Designing a minibinder against an HxlR-family regulator

The starting design is a helical minibinder of 69 residues, and the modelling cannot place it reliably on its target, a bacterial DNA-binding transcriptional regulator of the HxlR family. The structures and binding effects described here may be believable, but all are computed and none is measured.

Target sequence: MAERKENSTNSVNRKCIVESNDLSYAIDMVGGRWKLLILVNLEKKKLRFNEIRKAMSSITERMLTLQLRELEADGLISRTVYAEVPPRVEYELTEISTELIPIWKKLCAWGARHRKARA

Starting design: MSKEEKEEEERIEDLFELLKKLSPEQREKFKKQLKEALKSKDSDDRREKIFLIYLMAMEAVEERKKEQQ

Predicted structure:
Amino acid sequence: MAERKENSTNSVNRKCIVESNDLSYAIDMVGGRWKLLILVNLEKKKLRFNEIRKAMSSITERMLTLQLRELEADGLISRTVYAEVPPRVEYELTEISTELIPIWKKLCAWGARHRKARA
Amino acid sequence: MSKEEKEEEERIEDLFELLKKLSPEQREKFKKQLKEALKSKDSDDRREKIFLIYLMAMEAVEERKKEQQ
């Protein structure tokens, strides 16, 4: 524990507080009902707006549009506009958000175990 | 009214609310683009065109706010 000055009891408490703040930040970025689910749909390839919409039948178009805007503003997805006829838009994960893939897979596994434990 | 028709109508209403924040000239430009998008009989194509128009209108509103600051 006290191998260095910064590993004192106060240093450990500050590290726990910092890690809790980092978790709060992650929740602000991908928390809520839809954001992680949108990212999951983009795992394997970039998708057009309508492809995401069809994969997520319970989200409204208005909500999907808002969620995509927030994810883009936060740097978790990138948007490409193809100026073809007709024009189209594709979304894909950014490099940082691909790091979430193993994380949400573990979250899914935990969720499945917890649901079964409570059945 | 179908779920698809209701969602399209809501998106168009959202677009018109954004257009109120633009100059009359910009508003008419986006209205013309919407009129052209609505001519598409392919529902997927029409939805994507309306979505793109909405994104561009949103960006124009943001740009206008920066110029007025």

Every mutation is in the binder. Each mutant is made from, and compared with, the best design so far, called the parent.

1. Q: What happens when Arg47, in the binder's third helix, changes to Gln? A: The mutation is predicted to weaken binding. It removes a positive charge, but neither design has a dependable pose, so no particular contact can be blamed. The starting design remains the parent.

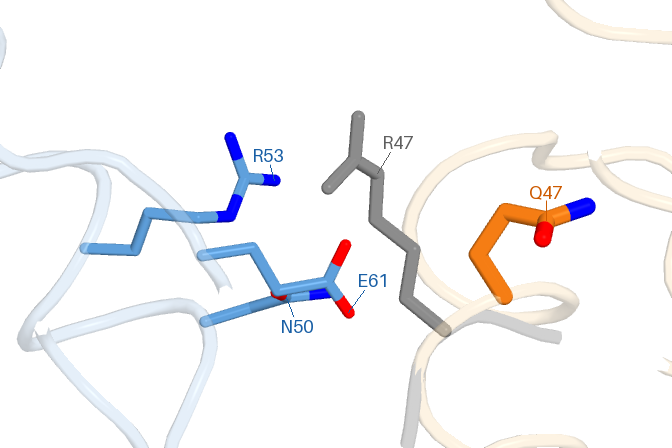
Arg47 to Gln with target Asn50, Arg53 and Glu61; in the close-ups the old side chain is gray, the new one orange and the target's residues blue. In every panel, a dashed line is a polar contact in that particular model; only those that persist from model to model count as bonds in the text.

2. Q: And Glu62 to Ala, farther along that helix? A: The predicted effect is negative. Alanine suits a helix but offers neither charge nor reach. With the placement uncertain before and after, the cause stays open, and Glu62 is retained.

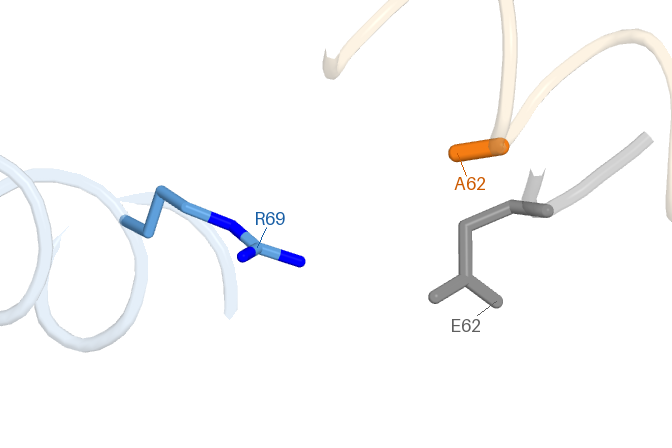
Glu62 to Ala, shown with target Arg69.

3. Q: What does Glu7 to Asp do in the first helix? A: Affinity is expected to stay about the same. The side chain loses a carbon and keeps its negative charge. The binder still finds no settled position, and the parent stands.

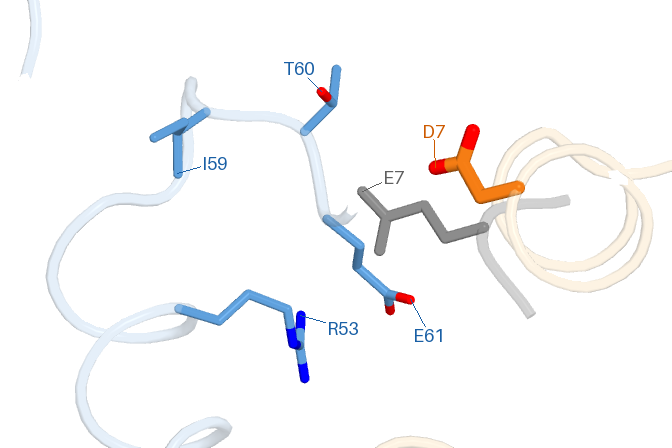
Glu7 to Asp, with target Arg53, Ile59, Thr60 and Glu61.

4. Q: How do Asp44 to His, Arg47 to Gln and Glu62 to Gln fare together? A: They are expected to reduce affinity. Three charged residues of the third helix become largely neutral, and the pose remains unresolved. Gln47 was unfavorable alone, but the shares of the other two are unknown. None is kept.

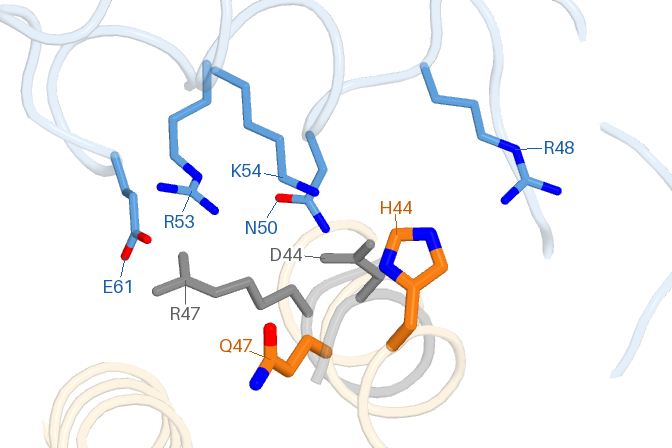
Asp44 to His and Arg47 to Gln, with target Arg48, Asn50, Arg53, Lys54 and Glu61.

5. Q: What if the charge is reversed with Glu7 to Arg? A: Binding is predicted to weaken, so Glu7 stays. Since Asp was tolerated, this position may prefer an acid, although no trustworthy pose shows why.

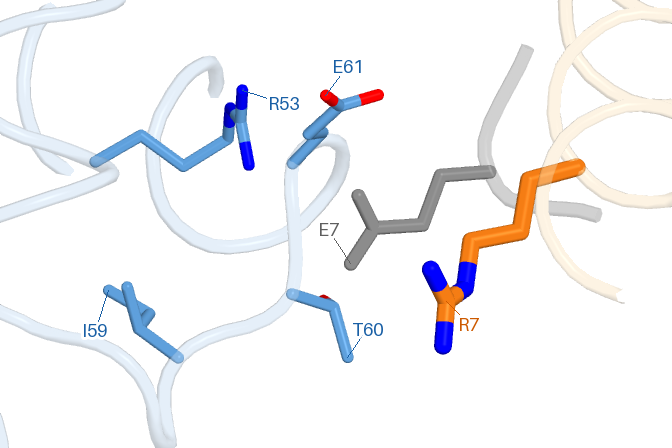
Glu7 to Arg, with target Arg53, Ile59, Thr60 and Glu61.

6. Q: What comes of Asp45 to Gln, Glu48 to Lys and Leu52 to Phe? A: The predicted effect is negative, and the set is dropped. The third helix becomes more positive and gains an aromatic ring. Neither parent nor mutant docks convincingly, so contacts cannot explain the loss.

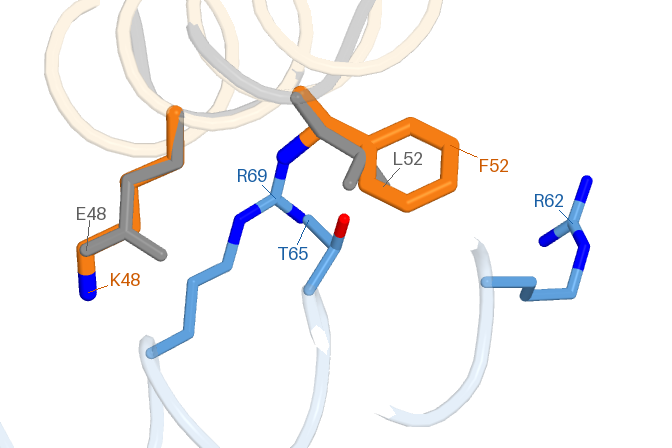
Glu48 to Lys and Leu52 to Phe, with the old binder laid onto the new pose near target Arg62, Thr65 and Arg69.

7. Q: Does Glu59 to Asp, in the third helix, make a difference? A: It is predicted to strengthen binding. Where the parent had no reliable placement, the mutant has a defined one, with Asp59 forming salt bridges to target Arg69, in a helix, and Arg79, in a strand. The charge is unchanged, so the shorter, less flexible side chain presumably presents its carboxylate better to these arginines. This mutant becomes the parent.

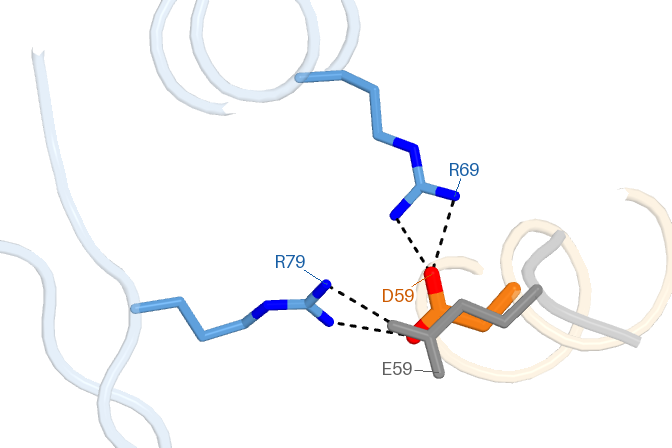
Glu59 to Asp, with target Arg69 and Arg79.

8. Q: What follows from Asp59 to Gln? A: Affinity is expected to fall sharply. Asp59 paired with target Arg69 and Arg79, whereas a neutral amide cannot form salt bridges, and the defined pose disappears. Because Glu also did less well than Asp, both charge and length appear to matter. Asp59 stays.

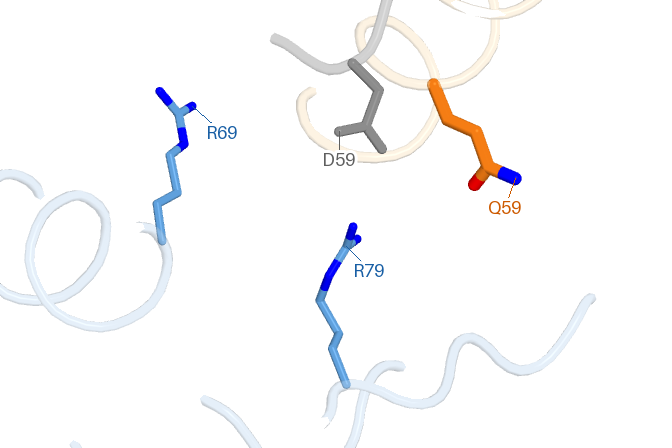
Asp59 to Gln, with target Arg69 and Arg79.

9. Q: What about Arg11 to Tyr, Phe51 to Ala and Asp59 to Gly at once? A: The combination is predicted to weaken binding. In the parent, Arg11 on the first helix forms a salt bridge with target Glu61 and hydrogen bonds to that residue's backbone and to Thr65. Phe51 on the third helix rests against target Phe49, Thr65 and Tyr91, while Asp59 holds its arginines. The mutant gives up both charges and most of the side chain at 51, and its placement becomes uncertain. Any of these losses could contribute, and the parent is unchanged.

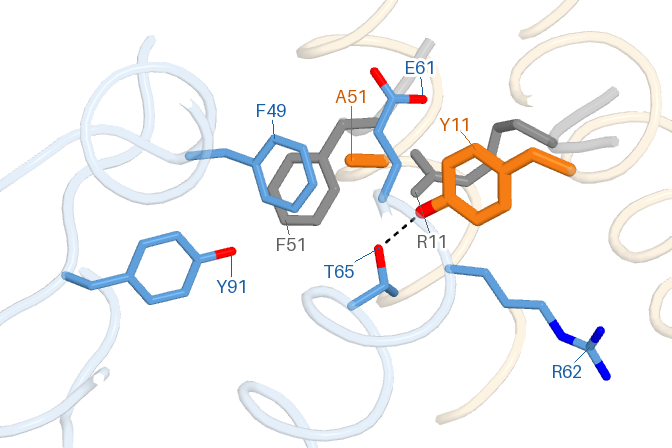
Arg11 to Tyr and Phe51 to Ala, with target Phe49, Glu61, Arg62, Thr65 and Tyr91.

10. Q: How does Arg47 to Trp turn out? A: The predicted effect is strongly negative. In the parent, Arg47 lies against target Arg53, despite their like charges, and makes a salt bridge with target Glu61. Tryptophan removes the repulsion but also the ion pair, and no clear pose survives. The bridge seems worth the awkward neighbor, and Arg47 stays.

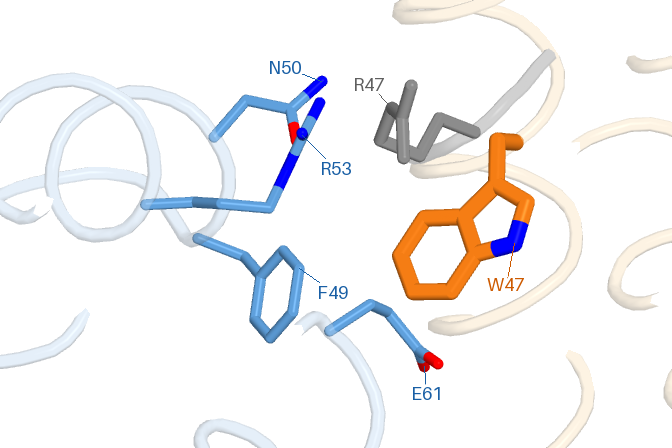
Arg47 to Trp, with target Phe49, Asn50, Arg53 and Glu61.

11. Q: And Arg47 to Tyr? A: This is expected to reduce affinity, though less than Trp, and it is discarded. Tyrosine can hydrogen bond but cannot replace the salt bridge to target Glu61, and again the binder loses its footing. Gln, Trp and Tyr all lack the positive charge, which suggests that the charge matters here.

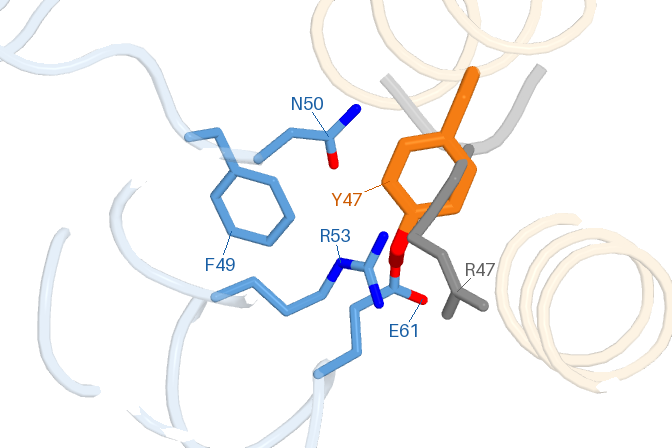
Arg47 to Tyr, with target Phe49, Asn50, Arg53 and Glu61.

12. Q: What results from Asp14 to Tyr, Glu48 to Tyr and Asp59 to Gln? A: Binding is predicted to weaken greatly. In the parent, Asp14 on the first helix pairs with target Arg62, Glu48 leans on and pairs with target Arg48, and Asp59 bridges target Arg69 and Arg79. All these acids go, and so does the defined pose. Gln59 alone caused a large drop, so the tyrosines cannot be judged separately. The parent stands.

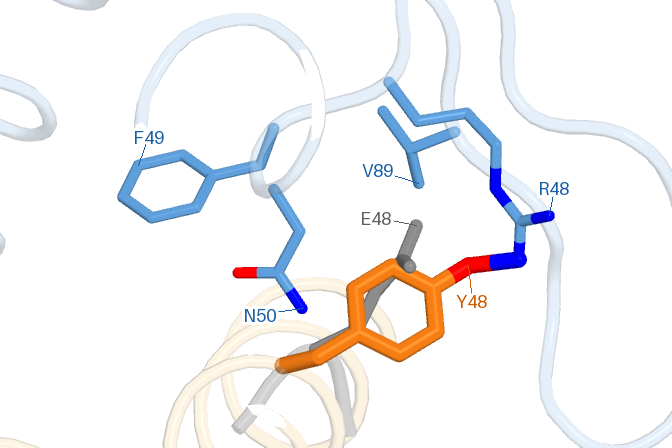
Glu48 to Tyr, with target Arg48, Phe49, Asn50 and Val89.

13. Q: What does Glu7 to Ile bring? A: A large loss of affinity is expected. Glu7 touches target Glu61 even though both are negative, yet replacing it leaves the binder without a credible placement. The parent's contacts do not explain this well. With Asp tolerated and both Arg and Ile unfavorable, an acid may suit the basic surface around the site. Glu7 is retained.

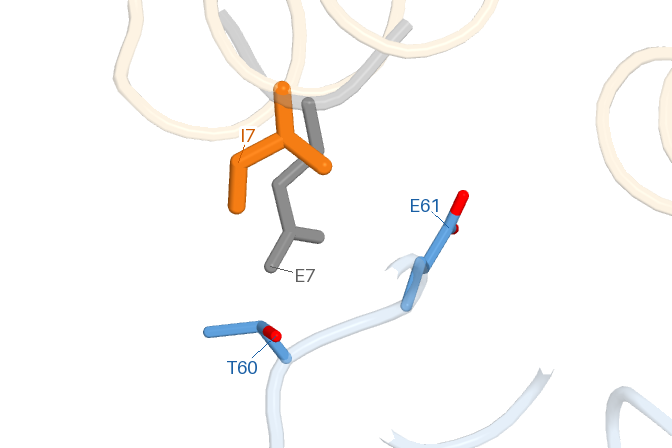
Glu7 to Ile, with the mutant laid onto the earlier design's pose beside target Thr60 and Glu61.

14. Q: What is the effect of Lys49 to Val, in the third helix? A: The mutation is predicted to strengthen binding. Lys49 lay against Pro86, in a target loop, and Val49 only grazes it, so added contact is not the explanation. Removing a positive charge near an arginine-rich surface may help. Val49 joins Asp59 in the new parent.

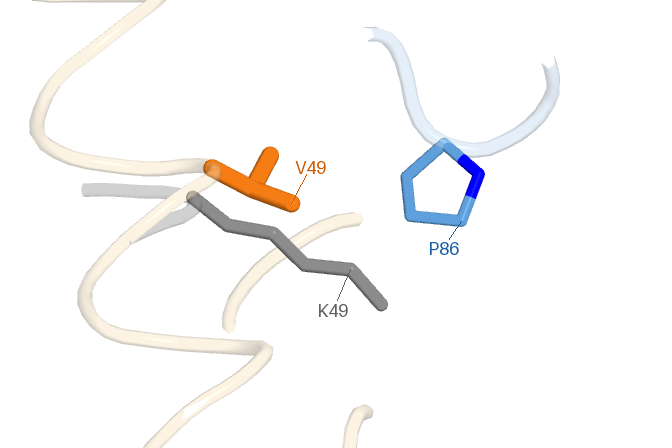
Lys49 to Val, with target Pro86.

15. Q: How does the design respond to Leu55 to Gly? A: The predicted effect is strongly negative. Leu55, in the third helix, nestles against target Arg79, whose long side chain offers nonpolar surface as well as charge. Glycine removes that contact and tends to loosen helices, and either could explain why the pose is no longer secure. Leu55 stays.

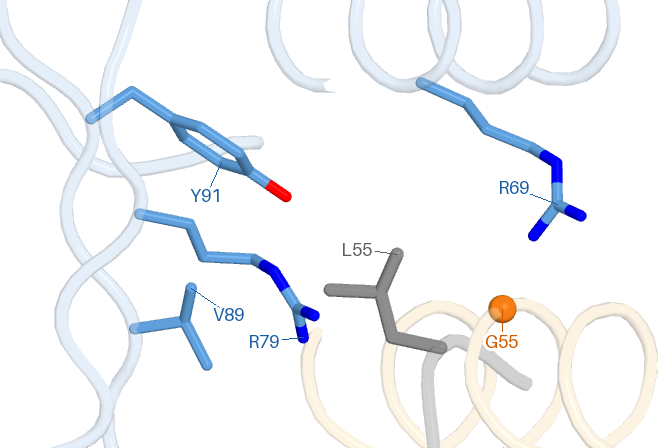
Leu55 to Gly, with target Arg69, Arg79, Val89 and Tyr91.

16. Q: What do Leu52 to Ile, Met56 to Phe and Met58 to Leu do together? A: They are expected to enhance affinity greatly. Along the third helix, Ile52 keeps the contacts Leu had with target Pro87 and Val89. Met56 had no lasting partner, whereas Phe56 settles against target Val81 and Pro87. Leu58 still touches target Arg69, without the backbone hydrogen bond Met58 made to it. Elsewhere, binder Lys3 and Glu7 gain hydrogen bonds to the backbone of target Ser57 and Glu61, respectively; Glu7 presses against that glutamate, while Arg11 and Arg47 lose their close packing with it. Covering the hydrophobic patch with a ring is a plausible source of the gain, but no mutant isolates it. All three mutations pass into the parent.

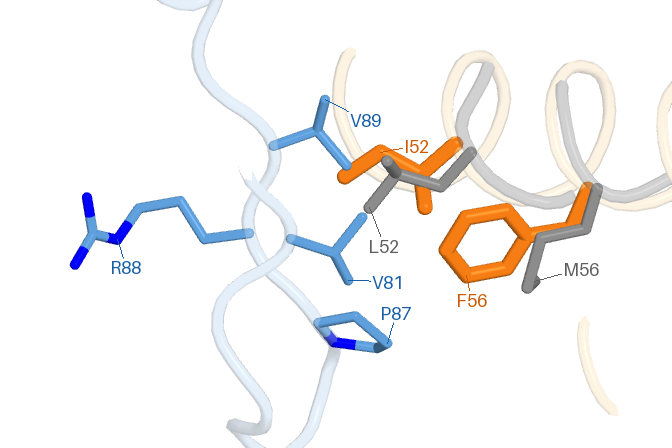
Leu52 to Ile and Met56 to Phe, with target Val81, Pro87, Arg88 and Val89.

17. Q: What happens with Arg11 to Thr? A: It is predicted to weaken binding severely. Arg11 made a salt bridge to target Glu61 and hydrogen bonds to its backbone and to Thr65; short, neutral Thr11 scarcely reaches Glu61. Binder Glu7 loses its hydrogen bond to that backbone and gains contact with target Thr60, while binder Glu48 trades a bond to the backbone of target Asn50 for one to its side chain. Arginine's reach and charge appear to hold this polar network together, and Arg11 is kept.

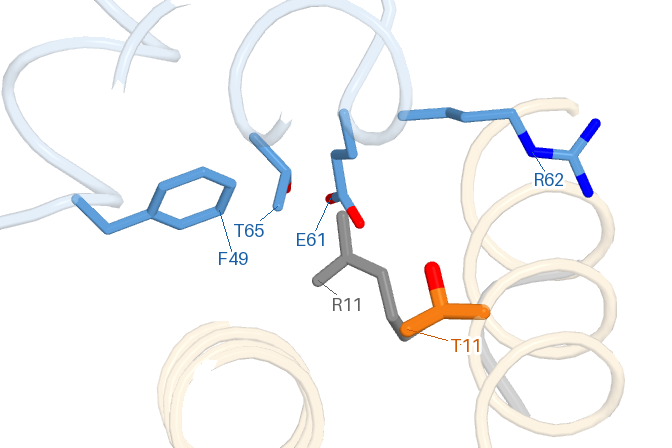
Arg11 to Thr, with target Phe49, Glu61, Arg62 and Thr65.

18. Q: What about Ser2 to Thr, in the loop at the binder's N-terminus? A: The predicted effect is essentially neutral. Neither residue makes a persistent contact with the target, so the extra methyl group probably has little to act on. The parent keeps Ser2.

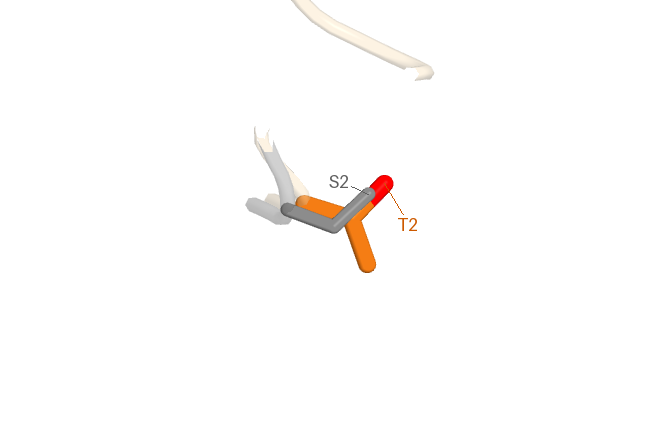
Ser2 to Thr, with no target residue close enough to be drawn.

The best design overall is mutant 16, which carries Lys49 to Val, Leu52 to Ile, Met56 to Phe, Met58 to Leu and Glu59 to Asp. It has a confidently modelled interface and is predicted to bind far more strongly than the starting design.

Final design: MSKEEKEEEERIEDLFELLKKLSPEQREKFKKQLKEALKSKDSDDRREVIFIIYLFALDAVEERKKEQQ

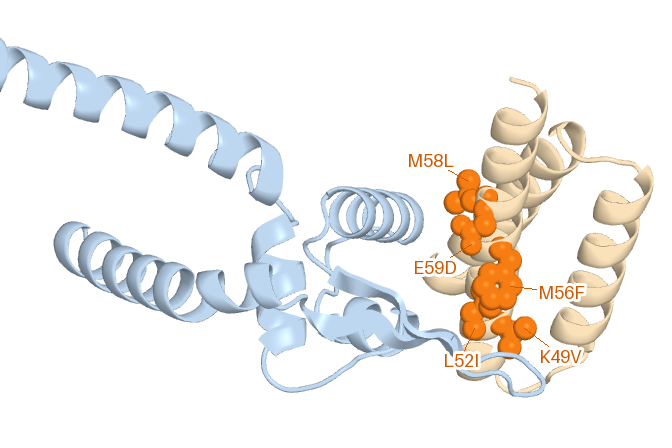
The whole final complex, with the target pale blue, the binder pale orange and the side chains that differ from the start as orange spheres.

What does this target want from a binder? The predictions favor acids facing its many arginines, above all a short Asp at binder position 59 for target Arg69 and Arg79. In the final model, binder Glu62 also pairs with target Arg69, Asp14 with target Arg62, and Asp44 with target Arg53 and Lys54, though their individual worth is less certain. Target Glu61 calls for the opposite charge, supplied by binder Arg11 and Arg47.

Among these ion pairs, the predictions favor a hydrophobic face on the third helix. Binder Phe51 meets target Phe49, Thr65 and Tyr91; Ile52 and Phe56 cover the patch formed by target Val81, Pro87 and Val89; and Leu55 and Leu58 lie along the arginines that Asp59 holds. Val is preferred to Lys at binder position 49, beside target Pro86.

The changes to avoid, by these predictions, are neutralizing or lengthening Asp59, replacing Arg11 or Arg47 with uncharged residues, and stripping Leu55 down to glycine. Position 7 is best left acidic despite its neighbor, target Glu61: a like-charge contact alone is a poor reason to mutate a residue.